# Fitting a nanobody to an acidic site on a Halobiforma protein

An acidic surface poses a problem of placement. Its carboxylates need water or well-aimed polar partners, while the nonpolar patches between them need side chains of the right shape. The target, a halobacterial output domain-containing protein from Halobiforma, offered such a mixture, and the sequence used may be one domain of it. All structures and binding effects here were a model's plausible estimates, not measurements.

Target: MVTNDCDRSPDEPLLRTERRESESILQTLVRAIAAAEGVPAAELEALYESVDAGALAELLEHADRRGTEVRVGFTVGEYDVVASLEETMTVHVYDGQ

Starting nanobody: QVQLVESGGGLVQAGGSLRLSCAASGFIDGILAMAWYRQAPGKEREWVAAITIRGGTTRYADSVKGRFTISRDNAKNTVYLQMNSLKPEDTAVYYCNVNRRDDDYPVEVYWGQGTQVTVSA

Predicted complex (target, then binder):
């Protein structure tokens, strides 16, 4: 029995990814969302640089430069996304609703 | 392990229509999205369209917007690509693609064998 939203609590992510050393924070966010949507990250990257995700990435980059640990959640499309910035950056994507 | 089988390709004249199908089988739990890619001779494989399994959200490459429609049949784990107003530049091998979450939440990517679409002038 695996088709019911009640079987997937809001606490269980659809996917998890970690920032690669070669990626910016925005690229990590876009890659996570792109994987959930089934599209190439490149198709989304230009769009998100021109919307609120880009502004969020700039905020996280500022926190990263200061060495501040931060956890931020936001909604994009049908997803809830949580970015955690500690020793490394991790992104969890959840089914919104 | 997921197996993907494409069908519905063929030869059609410009302005015509075709409908591609991709059936997923095996360990299909955890599929997040299904997509179509295509590769024309001498070109890199390019993304065409995608649909999310949970929300049914669709996205299209600019080159096919308004002409192609992706849809799915929940009961059969099958995705379709309705291709209308076909042009010779749509000639390519079309591949089905699946993004699937594994138990530890990494994404695994699966590909079908492809189906040939040929659009004559």
């Amino acid at each position: 029995m695996v088709t019911n939203d009640c079987d997937r609590s809001p606490d269980e992510p659809l996917l998890r990814t970690e920032r690669r050393e070669s990626e910016s924070i925005l690229q990590t966010l876009v890659r996570a969302i792109a994987a959930a949507e089934g599209v190439p990250a490149a198709e989304l990257e230009a769009l998100y640089e021109s919307v609120d995700a880009g502004a969020l990435a700039e905020l996280l980059e500022h926190a990263d430069r200061r060495g501040t640990e931060v956890r931020v959640g936001f909604t994009v499309g049908e997803y809830d996304v949580v970015a955690s910035l500690e020793e490394t950056m991790t992104v969890h994507v959840y089914d919104g609703q | 392990q997921v197996q993907l089988v494409e069908s519905g390709g063929g030869l059609v004249q410009a302005g015509g229509s075709l409908r591609l199908s991709c059936a997923a089988s095996g360990f299909i739990d955890g599929i997040l999205a299904m997509a179509w890619y295509r590769q024309a001779p001498g070109k890199e494989r390019e993304w065409v369209a995608a649909i999310t399994i949970r929300g049914g959200t669709t996205r299209y490459a600019d080159s096919v917007k308004g002409r192609f429609t992706i849809s799915r049949d929940n009961a059969k784990n099958t995705v379709y690509l309705q291709m209308n107003s076909l042009k010779p530049e749509d000639t390519a091998v079309y591949y089905c693609n699946v993004n699937r979450r594994d138990d530890d939440y990494p994404v695994e990517v699966y590909w079908g064998q492809g189906t040939q679409v040929t659009v004559s002038a």

Numbering ran sequentially along each chain, with no antibody scheme. Every substitution was in the nanobody, and each candidate was made from and compared with the best design so far, called the template.

At the start, nanobody framework residues Tyr37 and Trp47 covered the target's Pro40. CDR2 faced the target's Glu37, Glu78 and Asp95, while CDR3 reached its Pro13, Leu14, Leu15 and the helix bearing Ala35.

## The central helix and its acidic flank

The first candidate combined G55R in CDR2 with N99L in CDR3, and the predicted effect was negative. Where glycine had only grazed the target's Glu78, arginine lay against it, formed a salt bridge with Asp95 and hydrogen-bonded to the Gly96 backbone. Leucine, however, traded Asn99's hydrogen bond to the backbone of target Ala35 for nonpolar contact, and the nanobody's Thr52 lost its bond to Glu78. These losses may have outweighed the new charge pair.

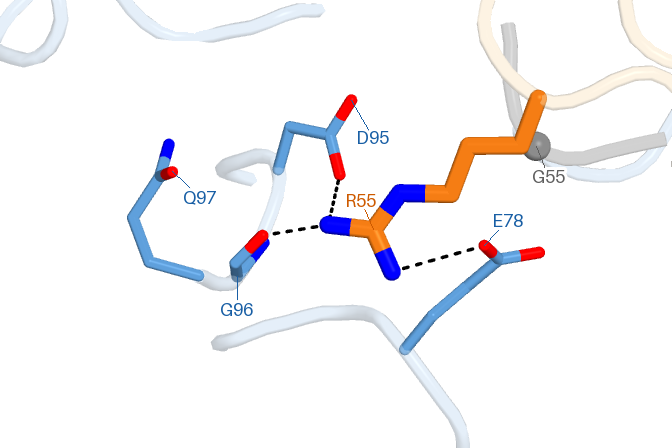
G55R beside target Glu78, Asp95, Gly96 and Gln97, with the old side chain gray, the new one orange and target residues blue. Dashes in these pictures mark polar contacts in a single prediction; some don't hold up in repeat predictions, and the text doesn't count them.

A50D in CDR2 with V107I in CDR3 had a strongly negative predicted effect, leaving no reliable binding arrangement. The nanobody's Ala50 had sat just off target residues Glu37 to Val39, and Val107 had touched target Leu15 and Ala35. An aspartate near Glu37 could have been both crowded and repelled, though the isoleucine could not be cleared of blame.

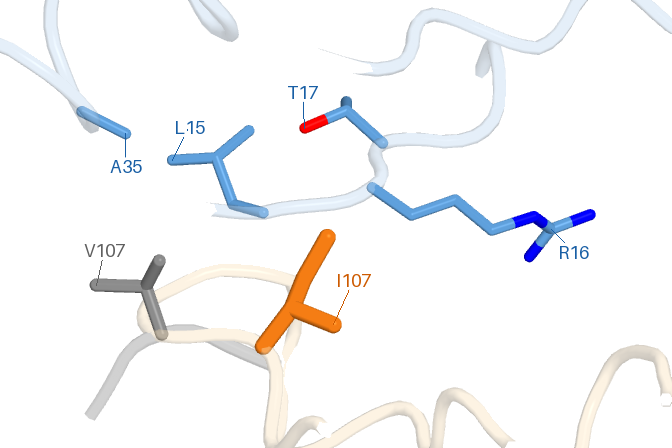
V107I with target Leu15, Arg16, Thr17 and Ala35.

For A50R with the CDR3 substitution R101K, the predicted effect was also strongly negative, and the complex could not be placed with confidence. Arginine suited the local charge at position 50 but was perhaps too large. Lysine kept Arg101's charge without the flat guanidinium group, and may not have reproduced its contact with target Leu14 or its hydrogen bond to the Pro13 backbone.

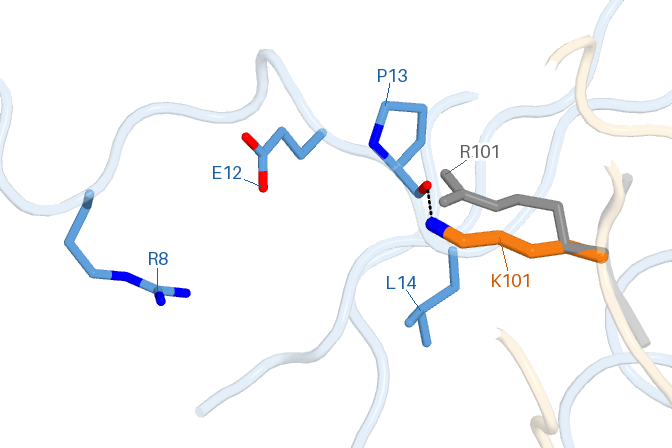
R101K with target Arg8, Glu12, Pro13 and Leu14.

Two CDR2 substitutions, T52F and R54N, gave a large negative predicted effect and no dependable model. Thr52 had rested on the target's Glu37 and hydrogen-bonded to Glu78, while Arg54 had formed salt bridges with Asp5 and Asp95. The pair removed a positive charge and put a bulky ring among acids, and either could have mattered.

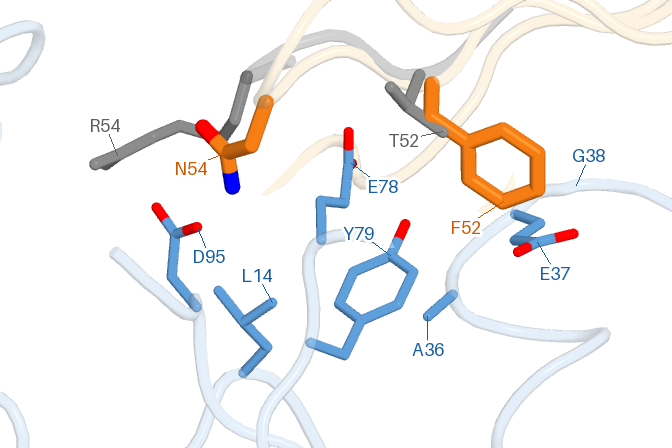
T52F and R54N laid onto the earlier design's pose, near target Glu37, Glu78, Tyr79 and Asp95.

## Around the target's Glu78 and Asp95

On its own, T57N in CDR2 was neutral in predicted effect. Threonine had hydrogen-bonded to the target's Glu78, whereas asparagine only brushed it, and Thr52's bond to that glutamate went too. New contacts, from nanobody Ala50 to target Gly38 and from nanobody Tyr105 to target Arg16, may have compensated.

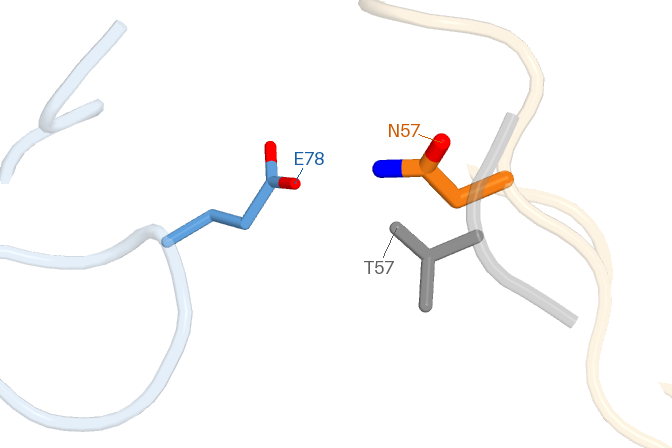
T57N beside target Glu78.

A strongly negative predicted effect followed A50M with R54K, which yielded no trustworthy complex. Lysine preserved the charge that had engaged the target's Asp5 and Asp95. Suspicion therefore fell more on methionine, another enlargement of the nanobody's Ala50, although it was not tested alone.

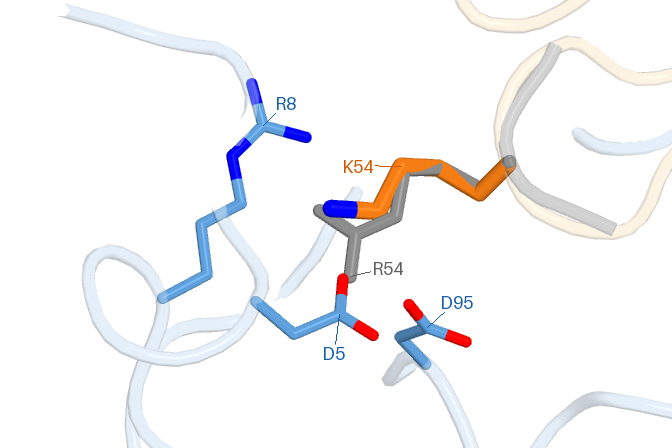
R54K laid onto the earlier design's pose, with target Asp5, Arg8 and Asp95.

Pairing A35I in CDR1 with T57S had a negative predicted effect. Isoleucine pressed against the target's Gly38, which alanine had scarcely reached, and serine failed to keep the hydrogen bond to Glu78. Nanobody Trp47 gained a bond to the Gly38 backbone, but Tyr37 came off target Pro40 and Arg59 lost its close fit against Glu37. Added bulk may have shifted the centre of the interface.

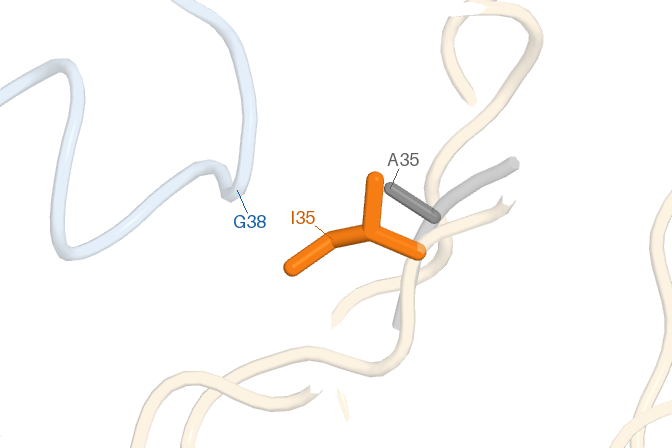
The nanobody's A35I beside target Gly38.

D29V in CDR1 with T57V came out neutral in the prediction. Position 29 had no lasting target contact in either form. Valine at 57 kept threonine's shape but could not hydrogen-bond to the target's Glu78, and the surrounding contacts shifted as they had with asparagine. That bond again appeared dispensable.

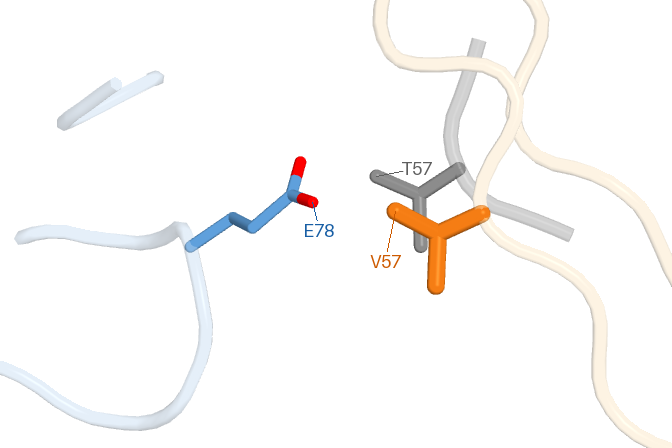
T57V beside target Glu78.

The predicted effect of R54S with Y105F in CDR3 was negligible. Serine replaced Arg54's two salt bridges with a hydrogen bond to the target's Asp95, while phenylalanine grazed Arg16, where tyrosine had held no steady contact. A positive charge at 54 thus seemed optional, hinting that the earlier losses owed more to the accompanying substitutions.

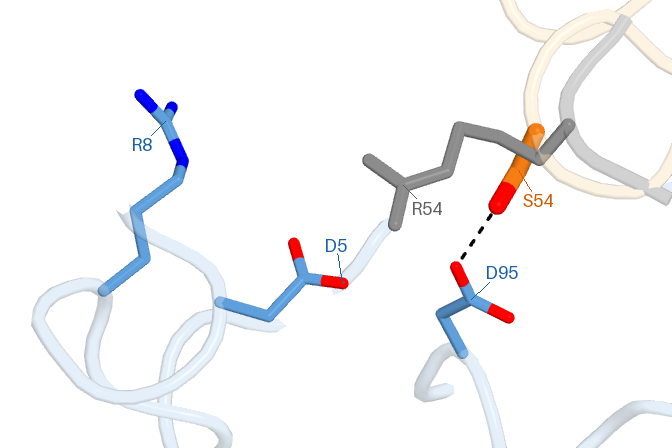
R54S with target Asp5, Arg8 and Asp95.

## The loops around the rim

V107F alone made no appreciable predicted difference. Valine had touched both Leu15 and Ala35 of the target, while phenylalanine kept only Ala35. Room for a ring suggested that size alone did not explain the earlier result with isoleucine.

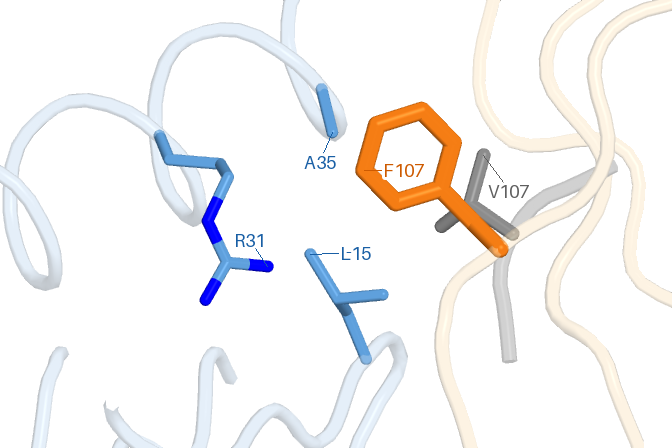
V107F with target Leu15, Arg31 and Ala35.

D29S likewise had a neutral predicted effect. Neither side chain engaged the target consistently, so removing this negative charge probably relieved little repulsion.

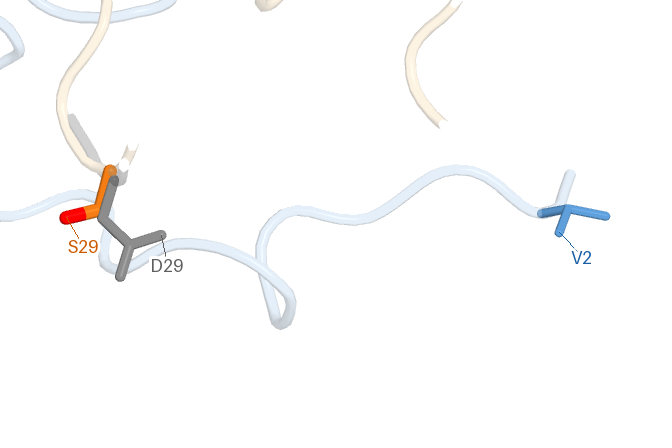
D29S with target Val2.

With T52I and R54F, the predicted effect was strongly negative and no convincing complex emerged. Two hydrophobic side chains replaced the polar partners of the target's Glu78, Asp5 and Asp95. Covering carboxylates without offering hydrogen bonds is generally costly, which may explain the result.

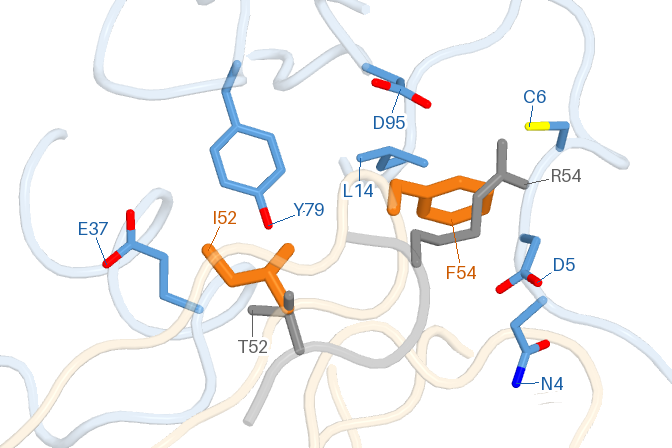
T52I and R54F among target Asp5, Leu14, Glu37, Tyr79 and Asp95.

T57D together with D104V in CDR3 was negative in predicted effect. Aspartate turned a hydrogen bond with the target's Glu78 into a close approach of like charges, while position 104 only skimmed Arg16 before and after. Since uncharged asparagine and valine had been tolerated at 57, repulsion was the likelier cause.

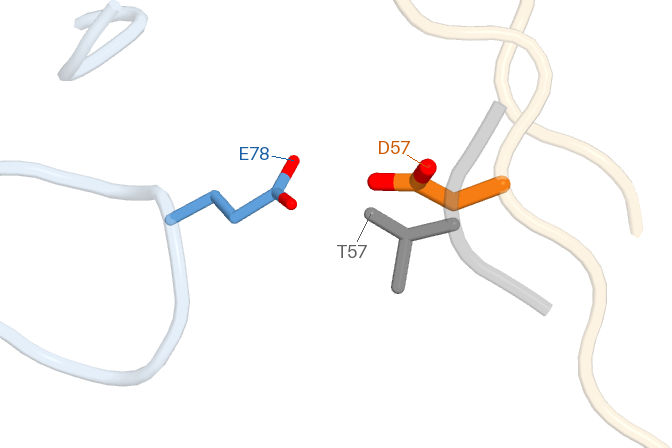
T57D beside target Glu78.

For G55H with D102N in CDR3, the predicted effect was positive. Histidine filled space that glycine had left open, lying against the target's Glu78, Asp95 and Gln97 and hydrogen-bonding to Asp95. A compact polar ring plausibly suited this acidic edge, even though nanobody Thr52 lost its bond to Glu78. Position 102 made no steady contact, but removing its charge could have helped indirectly. This candidate became the template.

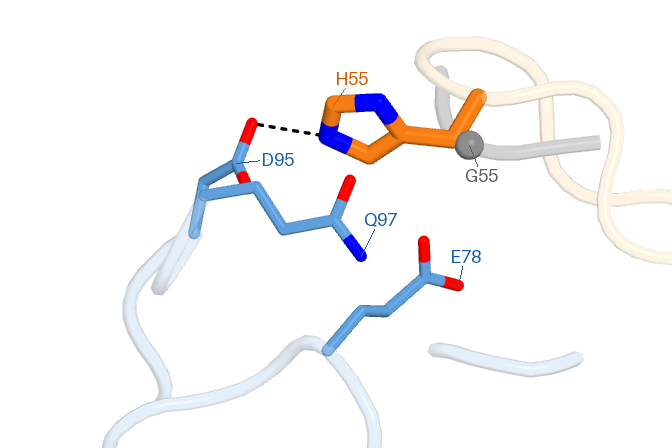
G55H with target Glu78, Asp95 and Gln97.

## CDR3 and the neighbouring strand and helix

N99Y and P106H, both in CDR3, together had a positive predicted effect. Tyrosine exchanged Asn99's backbone hydrogen bond for contact with target Ala35 and Gly38. Histidine, replacing a proline with no steady contact, lay along target Arg16 and Glu18 and hydrogen-bonded to Glu18. Nanobody Asp104 and Tyr105 gained hydrogen bonds to target Arg16 and Glu12 respectively, although Ala50 and Arg101 lost nonpolar contacts. Both substitutions entered the template, their separate contributions unresolved.

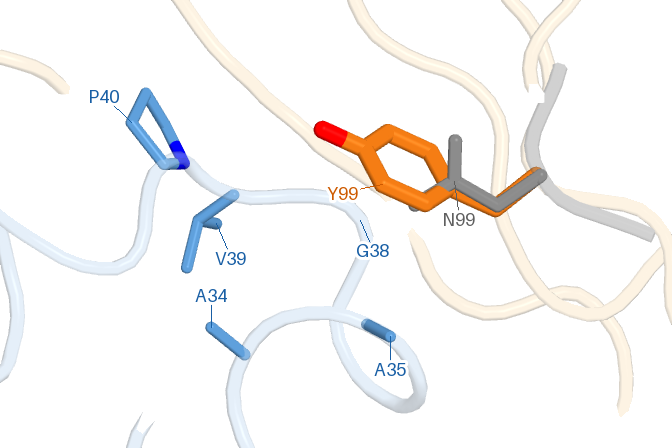
N99Y with target Ala34, Ala35, Gly38, Val39 and Pro40.

The predicted effect of T52N with V107S was strongly negative. Asparagine left the target's Glu37 to hydrogen-bond with Tyr79 and the Ala36 backbone, while serine largely let go of target Leu15 and Ala35. The nanobody's Arg59 also lost its close fit against Glu37 and Leu44, and Thr57 its bond to Glu78. The new hydrogen bonds apparently could not repay the lost packing.

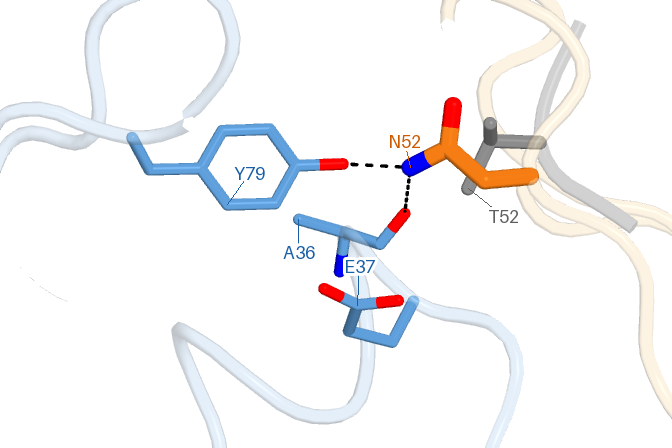
T52N with target Ala36, Glu37 and Tyr79.

The reversion Y99N had a positive predicted effect. Asparagine recovered its hydrogen bond to the backbone of target Ala35, and nanobody Ala50 and Arg101 settled back against target Gly38 and Leu14. A small polar residue evidently suited the helix end better than a ring. This candidate became the template, and because it differed from the G55H/D102N design only by P106H, it traced the earlier gain to that substitution.

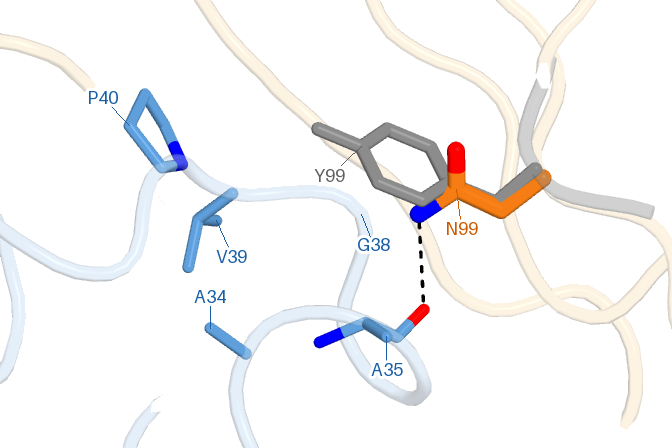
Y99N with target Ala34, Ala35, Gly38, Val39 and Pro40.

D104G with Y105W produced a negative predicted effect. Glycine gave up the salt bridge that Asp104 by then formed with the target's Arg16. Tryptophan kept tyrosine's contacts with Pro13 and Leu15 and its backbone hydrogen bond with Arg16, and spread onto Glu12 and Arg16, but nanobody His106 no longer lay against Arg16. The broader ring seemingly could not offset the lost charge pair or a floppier loop.

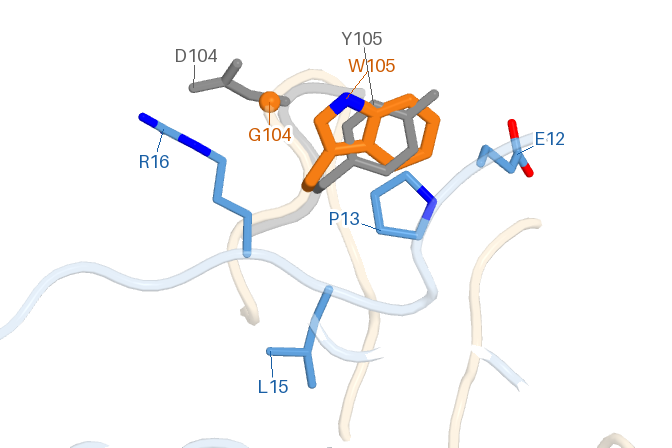
D104G and Y105W with target Glu12, Pro13, Leu15 and Arg16.

Combining A35Y with R101K had a large negative predicted effect, with no credible arrangement found. Tyrosine may have crowded the target's Gly38, and lysine replaced an arginine that engaged Glu12, Pro13 and Leu14 at once. Neither substitution was tested alone, so the cause stayed uncertain.

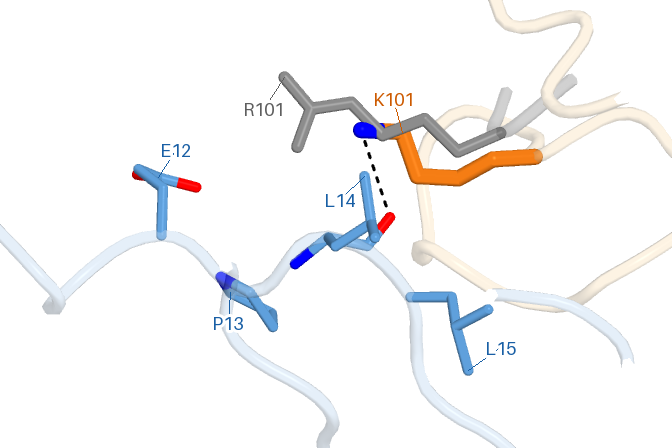
R101K with target Glu12, Pro13, Leu14 and Leu15.

## What the target asked of a binder

The best design carried G55H, D102N and P106H. Its interface was modelled with confidence, and its predicted binding was far better than that of the start.

Final nanobody: QVQLVESGGGLVQAGGSLRLSCAASGFIDGILAMAWYRQAPGKEREWVAAITIRHGTTRYADSVKGRFTISRDNAKNTVYLQMNSLKPEDTAVYYCNVNRRNDDYHVEVYWGQGTQVTVSA

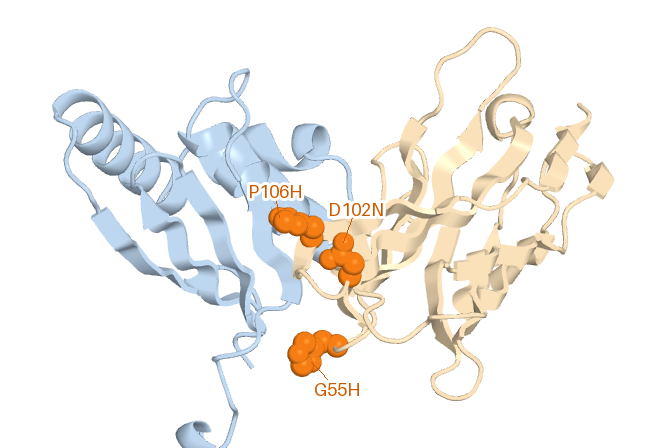
The final complex, with the target pale blue, the nanobody pale orange and side chains differing from the start as orange spheres.

The predictions favored a close-fitting centre. Nanobody Tyr37 and Trp47 covered target Pro40, Ala33, Thr52 and Arg59 surrounded Glu37, and Asn99 bonded to the helix backbone. Small residues at nanobody positions 35 and 50, threonine at 52 and arginine at 101 looked safest, though all were changed only in pairs.

At the edges, the predictions favored polar rings facing acids: histidine at 55 for the target's Asp95, and at 106 for Glu18. Along the target's strand, the preferred CDR3 offered Asp104 to Arg16, an aromatic residue at 105 to Pro13 and Leu15, and a hydrophobic side chain at 107. Nanobody position 29 was permissive, and 54 and 57 allowed some uncharged replacements.

The predictions argued against bulk near the target's Gly38, negative charge facing Glu37 or Glu78, hydrophobic groups in place of the acids' polar partners at 52 and 54, and trading Asn99's hydrogen bond for nonpolar contact.